# Reading a minibinder interface on a GAF domain-containing protein

Our starting design is an 84-residue minibinder that lays its second and third helices against a GAF domain-containing protein from Alphaproteobacteria. Every structure and binding outcome here is computed, not measured.

The target sequence: MSDILQIAMGVQRAWALPGQPGATLEAAGEAFAEAVGYRLYTVTQMLSGGREVERIYSTNIAIYPVGGRKPVLPNAYTQRVRTEMRPFLAKTPAEFAPLFPDHETITGLGLGCVMNLPVVFNGDVLGTVNLLDREGAYHEQHVERAMLIAQQIVPVLLSGKA

The starting binder: NNERPQTPADDAEDAALKADMQALLGQLRELAPTSEKARIFLKAHGQAQRAHGGMEPSDYSREQKRAAIRWVRDFVAELRAEQQ

Backbone model:
């Protein structure tokens, strides 16, 4: 428990660094790796009153580049994460395949477990942190740890909206 | 922006990162005849290049470039281990 506090504080300390949002998102990546592990880490930002999203960080820009606004696809995932402000966890490809248009790419890259963490401020979802790993890598306790870290990026997502 | 000025050491690292990615993509092309995962990666990479709207590799931070290199290097190593 105290280790997660120290890990999350590491992200908060990065707020003071120049080179934002990159400096904070990179520090968050280190925190996520220590707290829960991942093979892929991305951050998306909600835009246009929630109608669009844009990726602003990726640990694999060769496949998941930054930029490129996309419309929000309404489905059970967006209802849970964006409307209900609740984290999503899919432990297997069968759980995310009906909801994610890119599911074949995800599984083809050897990924089979995802968690998507809403970053919430003032009643709005500012964006999501997305962590992916091999099938079965995550369970509910990982989601709880990662949610603490995810909220440390509120300032950089708010700065992008100003 | 808040980034420090580009230096000659930065130029050298940018060139090395570019060369490393080119080499890794070459290794994936060599694996593609016998690896479905390599083919999926190369297809997704080509789609990302075409659909992204023109953001150039130089527009990414060095840390994002380093992260992608580490990712693809690990992926290639895993695919080679699967080639028994």
């Amino acid at each position: 428990m105290s280790d997660i506090l120290q890990i999350a504080m590491g992200v908060q300390r990065a707020w003071a660094l120049p080179g934002q949002p990159g400096a904070t998102l990179e520090a968050a990546g280190e925190a996520f790796a220590e707290a829960v592990g991942y093979r892929l880490y991305t951050v998306t930002q909600m835009l246009s009153g929630g109608r669009e999203v844009e990726r602003i960080y990726s640990t694999n820009i060769a496949i998941y580049p930054v930029g490129g606004r996309k419309p929000v696809l309404p489905n059970a995932y967006t209802q849970r994460v964006r409307t209900e402000m609740r984290p999503f966890l899919a432990k297997t490809p069968a759980e995310f395949a009906p909801l994610f248009p890119d599911h074949e790419t995800i599984t083809g890259l050897g990924l089979g477990c995802v968690m998507n963490l809403p970053v919430v401020f003032n009643g709005d979802v500012l964006g999501t942190v997305n962590l992916l790993d091999r099938e079965g890598a995550y369970h509910e306790q990982h989601v709880e740890r990662a949610m603490l870290i995810a909220q440390q990026i509120v300032p950089v997502l708010l700065s992008g909206k100003a | 922006n808040n980034e420090r000025p580009q230096t000659p050491a930065d130029d050298a690292e940018d060139a090395a990162l570019k060369a490393d990615m080119q080499a890794l993509l070459g290794q994936l092309r060599e694996l593609a005849p016998t690896s479905e995962k390599a083919r999926i990666f190369l297809k997704a990479h080509g789609q990302a290049q075409r659909a992204h709207g023109g953001m150039e590799p130089s527009d990414y931070s060095r840390e994002q470039k380093r992260a992608a290199i580490r990712w693809v290097r690990d992926f290639v190593a895993e695919l080679r281990a699967e080639q028994q």

On the binder's second helix, Phe41, Ala44 and Ala48 gather around target Ile63, and His45 hydrogen-bonds to the backbone of target Ala62. The connecting loop rests on target Pro65 and Val66. The third helix runs from target Glu26 and Tyr57 across to target Leu109, which meets binder Trp71 and Phe75.

We compare each variant with the reference, meaning the best design so far. All mutations are in the binder.

## I40L/E78Q

Bearing I40L/E78Q, the binder is predicted to bind much less strongly. It adopts a different pose, with Leu40 against target Glu84, whereas Ile40 lies on target Gly108. Neutral Gln78 gives up the salt bridge to target Arg39. Either mutation could drive the move, and we keep the starting design.

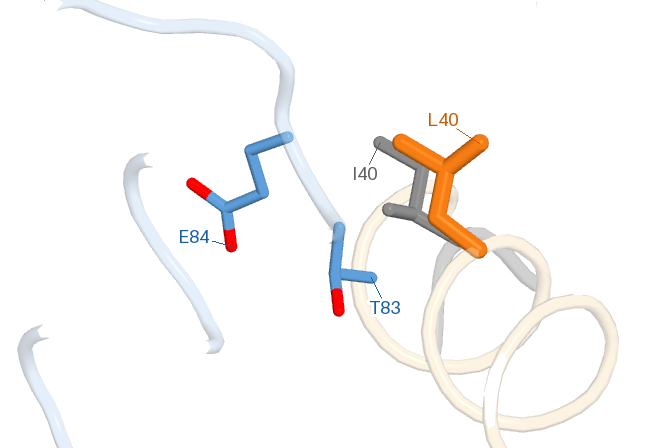
I40L near target Thr83 and Glu84, with the old binder laid onto the new pose, the old side chain gray, the new one orange and target residues blue. Each close-up shows one of several predicted models, with close polar atoms joined by dashes; the discussion ignores those that don't recur across predictions.

## I40V/H45R/M55Q

The computed effect of I40V/H45R/M55Q is strongly unfavorable. In the reference, these positions touch target Gly108, Ala62 and Val66, respectively. The variant cannot be placed reliably on the target, so we have no new contacts to explain the loss.

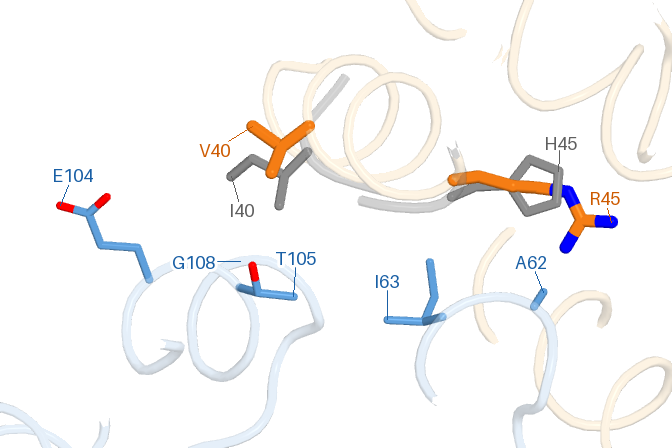
I40V and H45R, laid onto the earlier pose, near target Ala62, Ile63 and Gly108.

## A67H

If the binder is given A67H, it is expected to bind better. Alanine at this third-helix position touches only target Thr59. Histidine keeps that contact and adds hydrogen bonds to target Glu26 and Tyr57. Its ring can both donate and accept hydrogen bonds, which plausibly suits this polar pair. This variant becomes the reference.

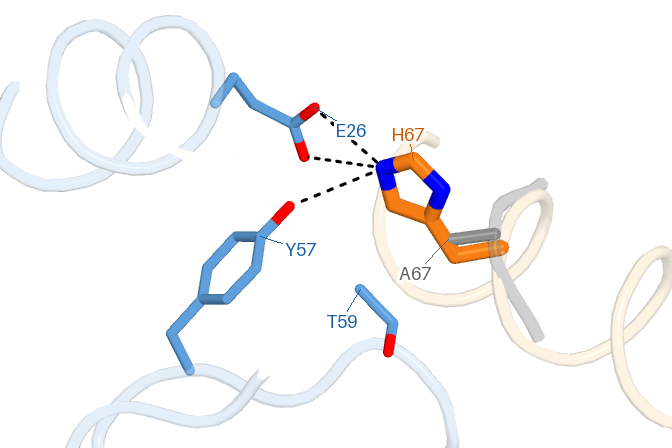
A67H with target Glu26, Tyr57 and Thr59.

## A48L/K65M/H67L

With A48L/K65M/H67L, predicted binding is far weaker. Leu48 keeps alanine's partners, target Ile63 and Pro65, and Met65 settles against target Ile61. Leu67, however, cannot hydrogen-bond to target Glu26 or Tyr57. Target Val66 also loses its contact with binder Met55 and its backbone hydrogen bond with binder Tyr60. The missing bonds are a likely cost, though we cannot single out one mutation.

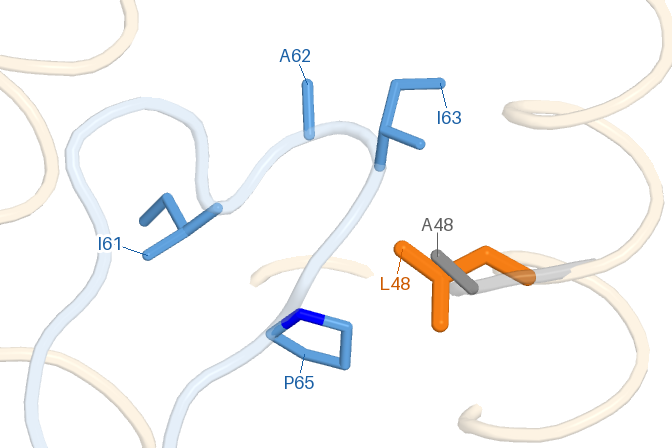
A48L with target Ile63 and Pro65.

## M55R/H67F

For M55R/H67F, the modelled effect is again strongly unfavorable. Arg55 still lies on target Val66, though it brings a charge to a hydrophobic contact. Phe67 retains target Thr59 but loses both of histidine's hydrogen bonds. A ring alone may be insufficient here, although the arginine could share the blame.

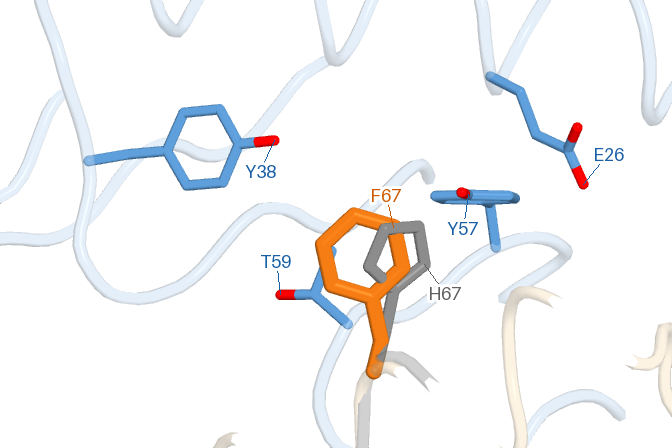
H67F among target Glu26, Tyr38, Tyr57 and Thr59.

## E63Q

Give the binder E63Q, and we expect it to bind about as before. Binder Glu63 sits close to target Glu26, and glutamine removes that pairing of negative charges while keeping the contact. Perhaps the repulsion costs little to begin with. The reference still carries A67H alone.

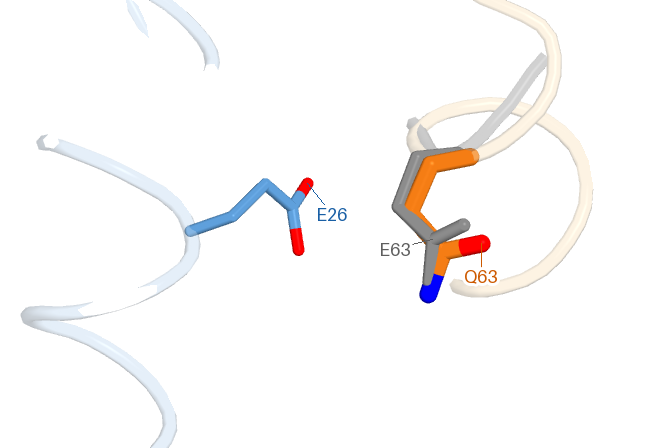
E63Q beside target Glu26.

## N1M/Q64H/H67A

Carrying N1M/Q64H/H67A, the binder is predicted to bind less strongly. Position 1 has no lasting target contact in either form. His64 keeps glutamine's contact with target Tyr57 and adds target Ile61 and Val66, while Ala67 surrenders the bonds to target Glu26 and Tyr57. Undoing A67H is the simplest explanation, and the broader packing of His64 apparently fails to compensate.

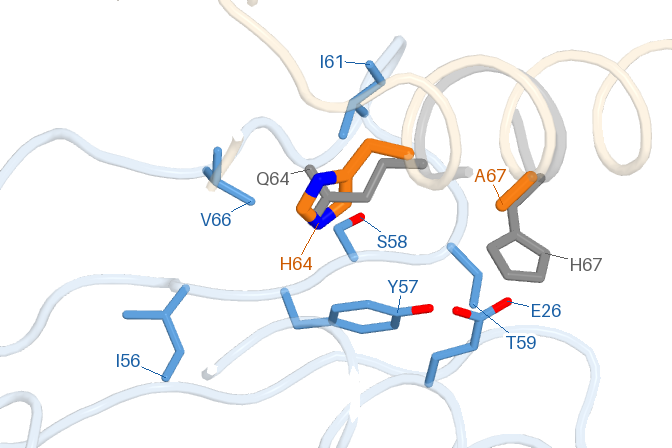
Q64H and H67A with target Glu26, Tyr57, Thr59, Ile61 and Val66.

## A44Y

A44Y comes out as unfavorable for predicted binding. On the second helix, tyrosine keeps alanine's contact with target Ile63 and reaches target Thr105, but binder Met55 comes off target Val66. The large ring may disturb how the helix and the following loop sit.

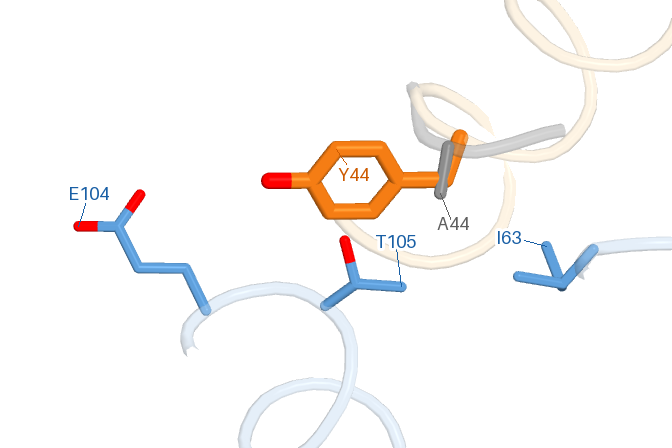
A44Y with target Ile63, Glu104 and Thr105.

## K37R/Q64L/A68N

If the binder receives K37R/Q64L/A68N, it is expected to bind better. Lys37 only grazes target Gly108, whereas arginine rests against it and hydrogen-bonds to its backbone. Leu64 offers target Tyr57 a more hydrophobic partner than glutamine. Asn68 turns alanine's faint contacts into hydrogen bonds with the backbone of target Ile61 and Ala62.

Any of these could contribute, and the gain comes even though binder Met55 leaves target Val66. All three mutations join the reference.

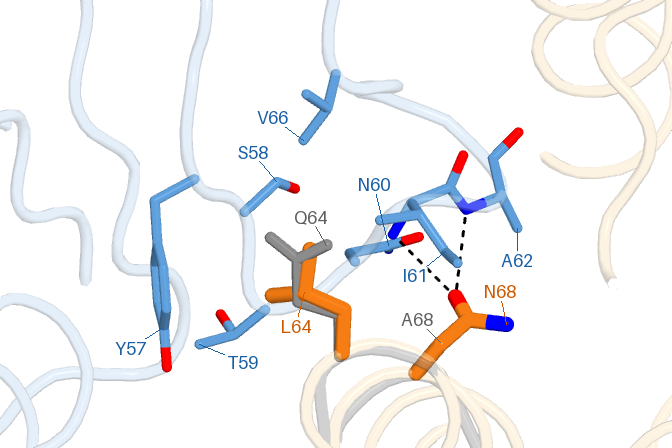
Q64L and A68N with target Tyr57, Ile61, Ala62 and Val66.

## F41V/K65L

Bearing F41V/K65L, the binder has far lower predicted affinity. Phe41 spans target Ala62, Ile63 and Leu109, and the smaller valine reaches only the latter two. Leu65 lies against target Ile61, which lysine merely brushes. Despite new contacts with target Thr105 and Asn60, binder Ile40 leaves target Gly108, and binder His67 loses both hydrogen bonds. Shrinking a central hydrophobic side chain may reseat the whole interface, but K65L could also contribute.

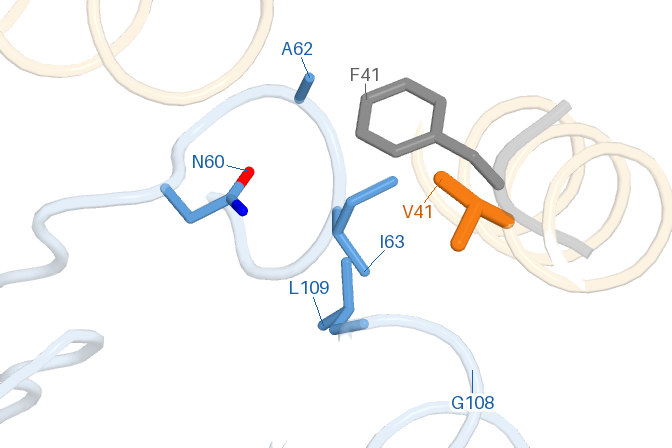
F41V with target Ala62, Ile63 and Leu109.

## A51E/E63M

The computed effect of A51E/E63M is favorable. Ala51 has no stable partner, while Glu51 reaches from the second helix to form a salt bridge with target Lys70. Met63 lies along target Glu26 and Tyr57, where glutamate hardly makes contact. Binder Met55 regains target Val66, and binder Tyr60 shifts its packing from target Ile61 and Val66 to target Pro21 and Gly22.

Since removing the charge with E63Q changes little, the new packing or the salt bridge is the likelier source. We carry both mutations forward.

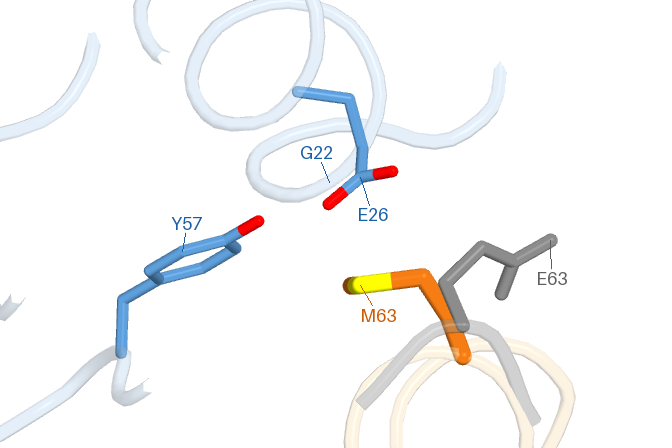
E63M with target Gly22, Glu26 and Tyr57.

## K65R

Given K65R, the binder is expected to bind much the same. Both lysine and arginine only skim target Ile61, so the swap preserves the charge and adds no real contact. We keep Lys65.

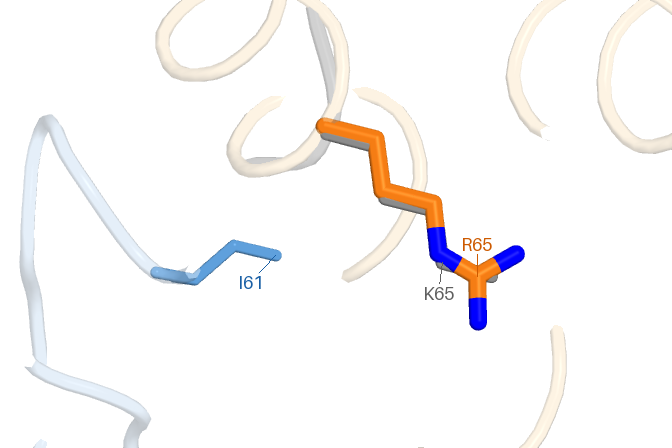
K65R beside target Ile61.

## N68S/E78D

With N68S/E78D, predicted binding strength is essentially unchanged. Ser68 keeps the backbone hydrogen bond to target Ile61, loses the one to target Ala62 and touches target Asn60. The shorter Asp78 drops the salt bridge to target Arg39, while binder Met21 picks up target Ala62. Neither lost interaction seems essential here, though the new contacts may compensate. The reference stays.

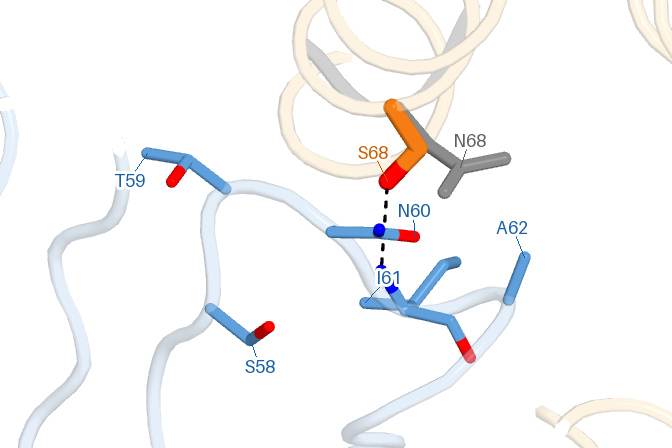
N68S with target Asn60, Ile61 and Ala62.

## Q6K/H52Y/N68A

Q6K/H52Y/N68A is roughly neutral for modelled binding. Position 6 makes no steady contact before or after. In the binder's loop, Tyr52 extends histidine's contact with target Pro65 to target Val66, Gly67 and Gly68. Ala68 touches target Asn60 but lacks asparagine's hydrogen bonds, and binder Phe41 loses target Ala62. Gains and losses may cancel, or each may be small. We retain none of these mutations.

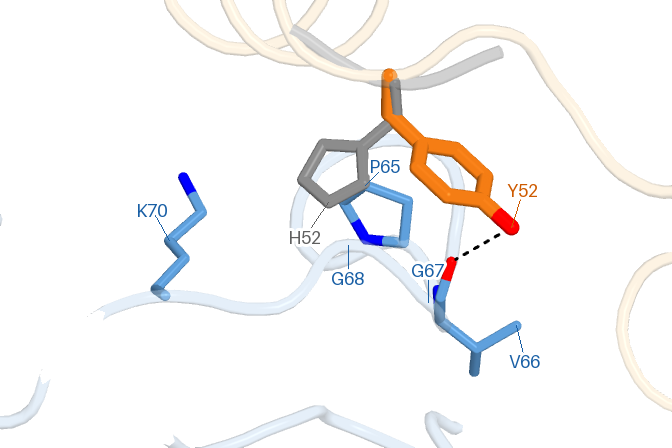
H52Y with target Pro65, Val66, Gly67 and Gly68.

## N68W

If the binder is given N68W, it is predicted to bind far worse. Tryptophan presses against target Asn60, Ile61 and Ala62 without asparagine's backbone bonds, and neighboring binder His67 loses its bond to target Glu26. Because variants with serine or alanine here hold up, excess bulk is a likelier cause than the loss of asparagine's bonds.

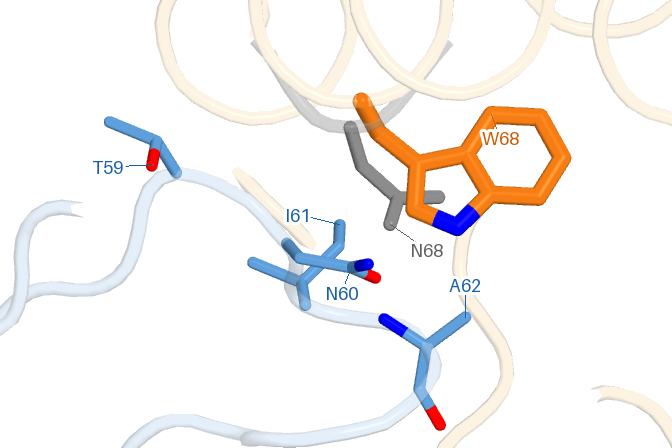
N68W with target Thr59, Asn60, Ile61 and Ala62.

## H67K/W71I/F75L

Bearing H67K/W71I/F75L, the binder is computed to bind less strongly. Lys67 trades histidine's hydrogen bonds for a salt bridge with target Glu26 and packing against target Tyr57. Ile71 keeps target Asn60 but loses tryptophan's contact with target Leu109 and its bond to the backbone of target Arg39. Leu75 scarcely reaches that same leucine. Uncovering this hydrophobic patch plausibly hurts, though the three effects are not separated.

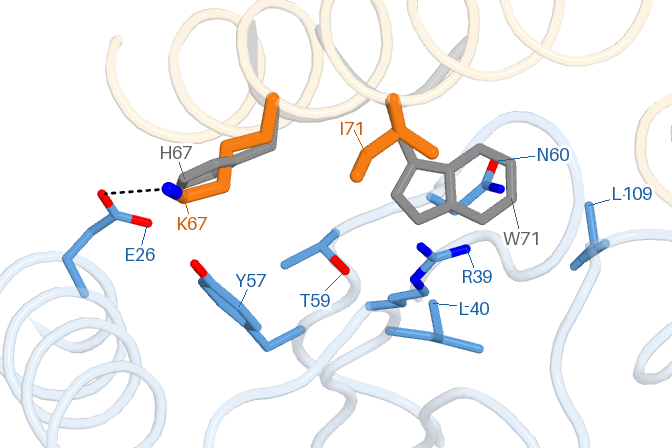
H67K and W71I with target Glu26, Arg39, Tyr57, Asn60 and Leu109.

## H52Y

On its own, H52Y has a roughly neutral predicted effect. Tyrosine keeps target Pro65 and adds target Gly67 and Gly68, to no evident benefit, so we keep His52. This suggests that in Q6K/H52Y/N68A, tyrosine is not masking a large cost from losing binder Asn68.

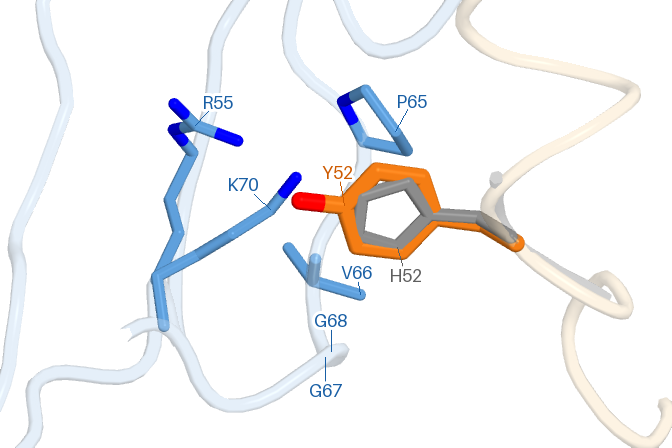
H52Y with target Arg55, Pro65, Gly67 and Gly68.

## What this target asks of a binder

The best design overall carries K37R/A51E/E63M/Q64L/A67H/A68N. It is predicted to bind far better than the start, and its interface is modelled with confidence.

Its sequence: NNERPQTPADDAEDAALKADMQALLGQLRELAPTSERARIFLKAHGQAQREHGGMEPSDYSRMLKRHNIRWVRDFVAELRAEQQ

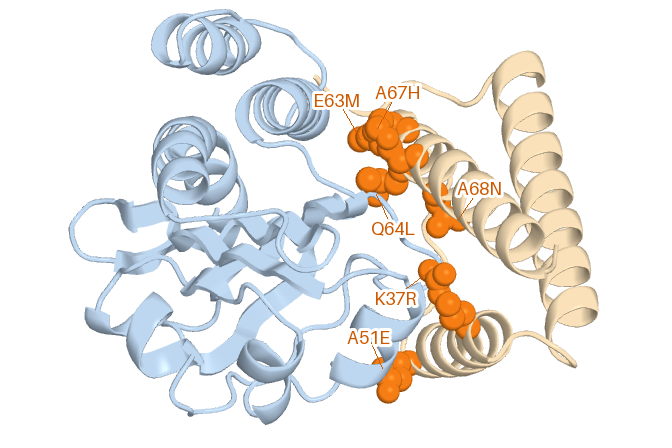
The final complex, with the target pale blue, the binder pale orange and side chains that differ from the start as orange spheres.

The predictions favor a binder that covers target Ile63 and Leu109 with large aromatic side chains, here Phe41, Trp71 and Phe75, although the variants that shrink them also carry other mutations. The clearest single preference is for binder His67, whose polar ring bonds to target Glu26 and Tyr57.

Around this core, they favor hydrophobic Met63 and Leu64 against target Tyr57, Arg37 reaching the backbone of target Gly108 and Leu109, and Glu51 opposite target Lys70. These gains come in groups, so their individual shares are unknown. Binder position 68 appears to need only a compact side chain, such as asparagine, serine or alanine.

The predictions disfavor bulky rings at binder positions 44 and 68, and every variant that replaces His67 fares worse. Binder Ile40, His45 and Ala48 are prudent to keep, as is a positive side chain at position 65, though that evidence comes from combined mutations. Extra contact alone does not reliably improve predicted binding, and it is most promising when the existing packing and the His67 hydrogen bonds largely stay in place.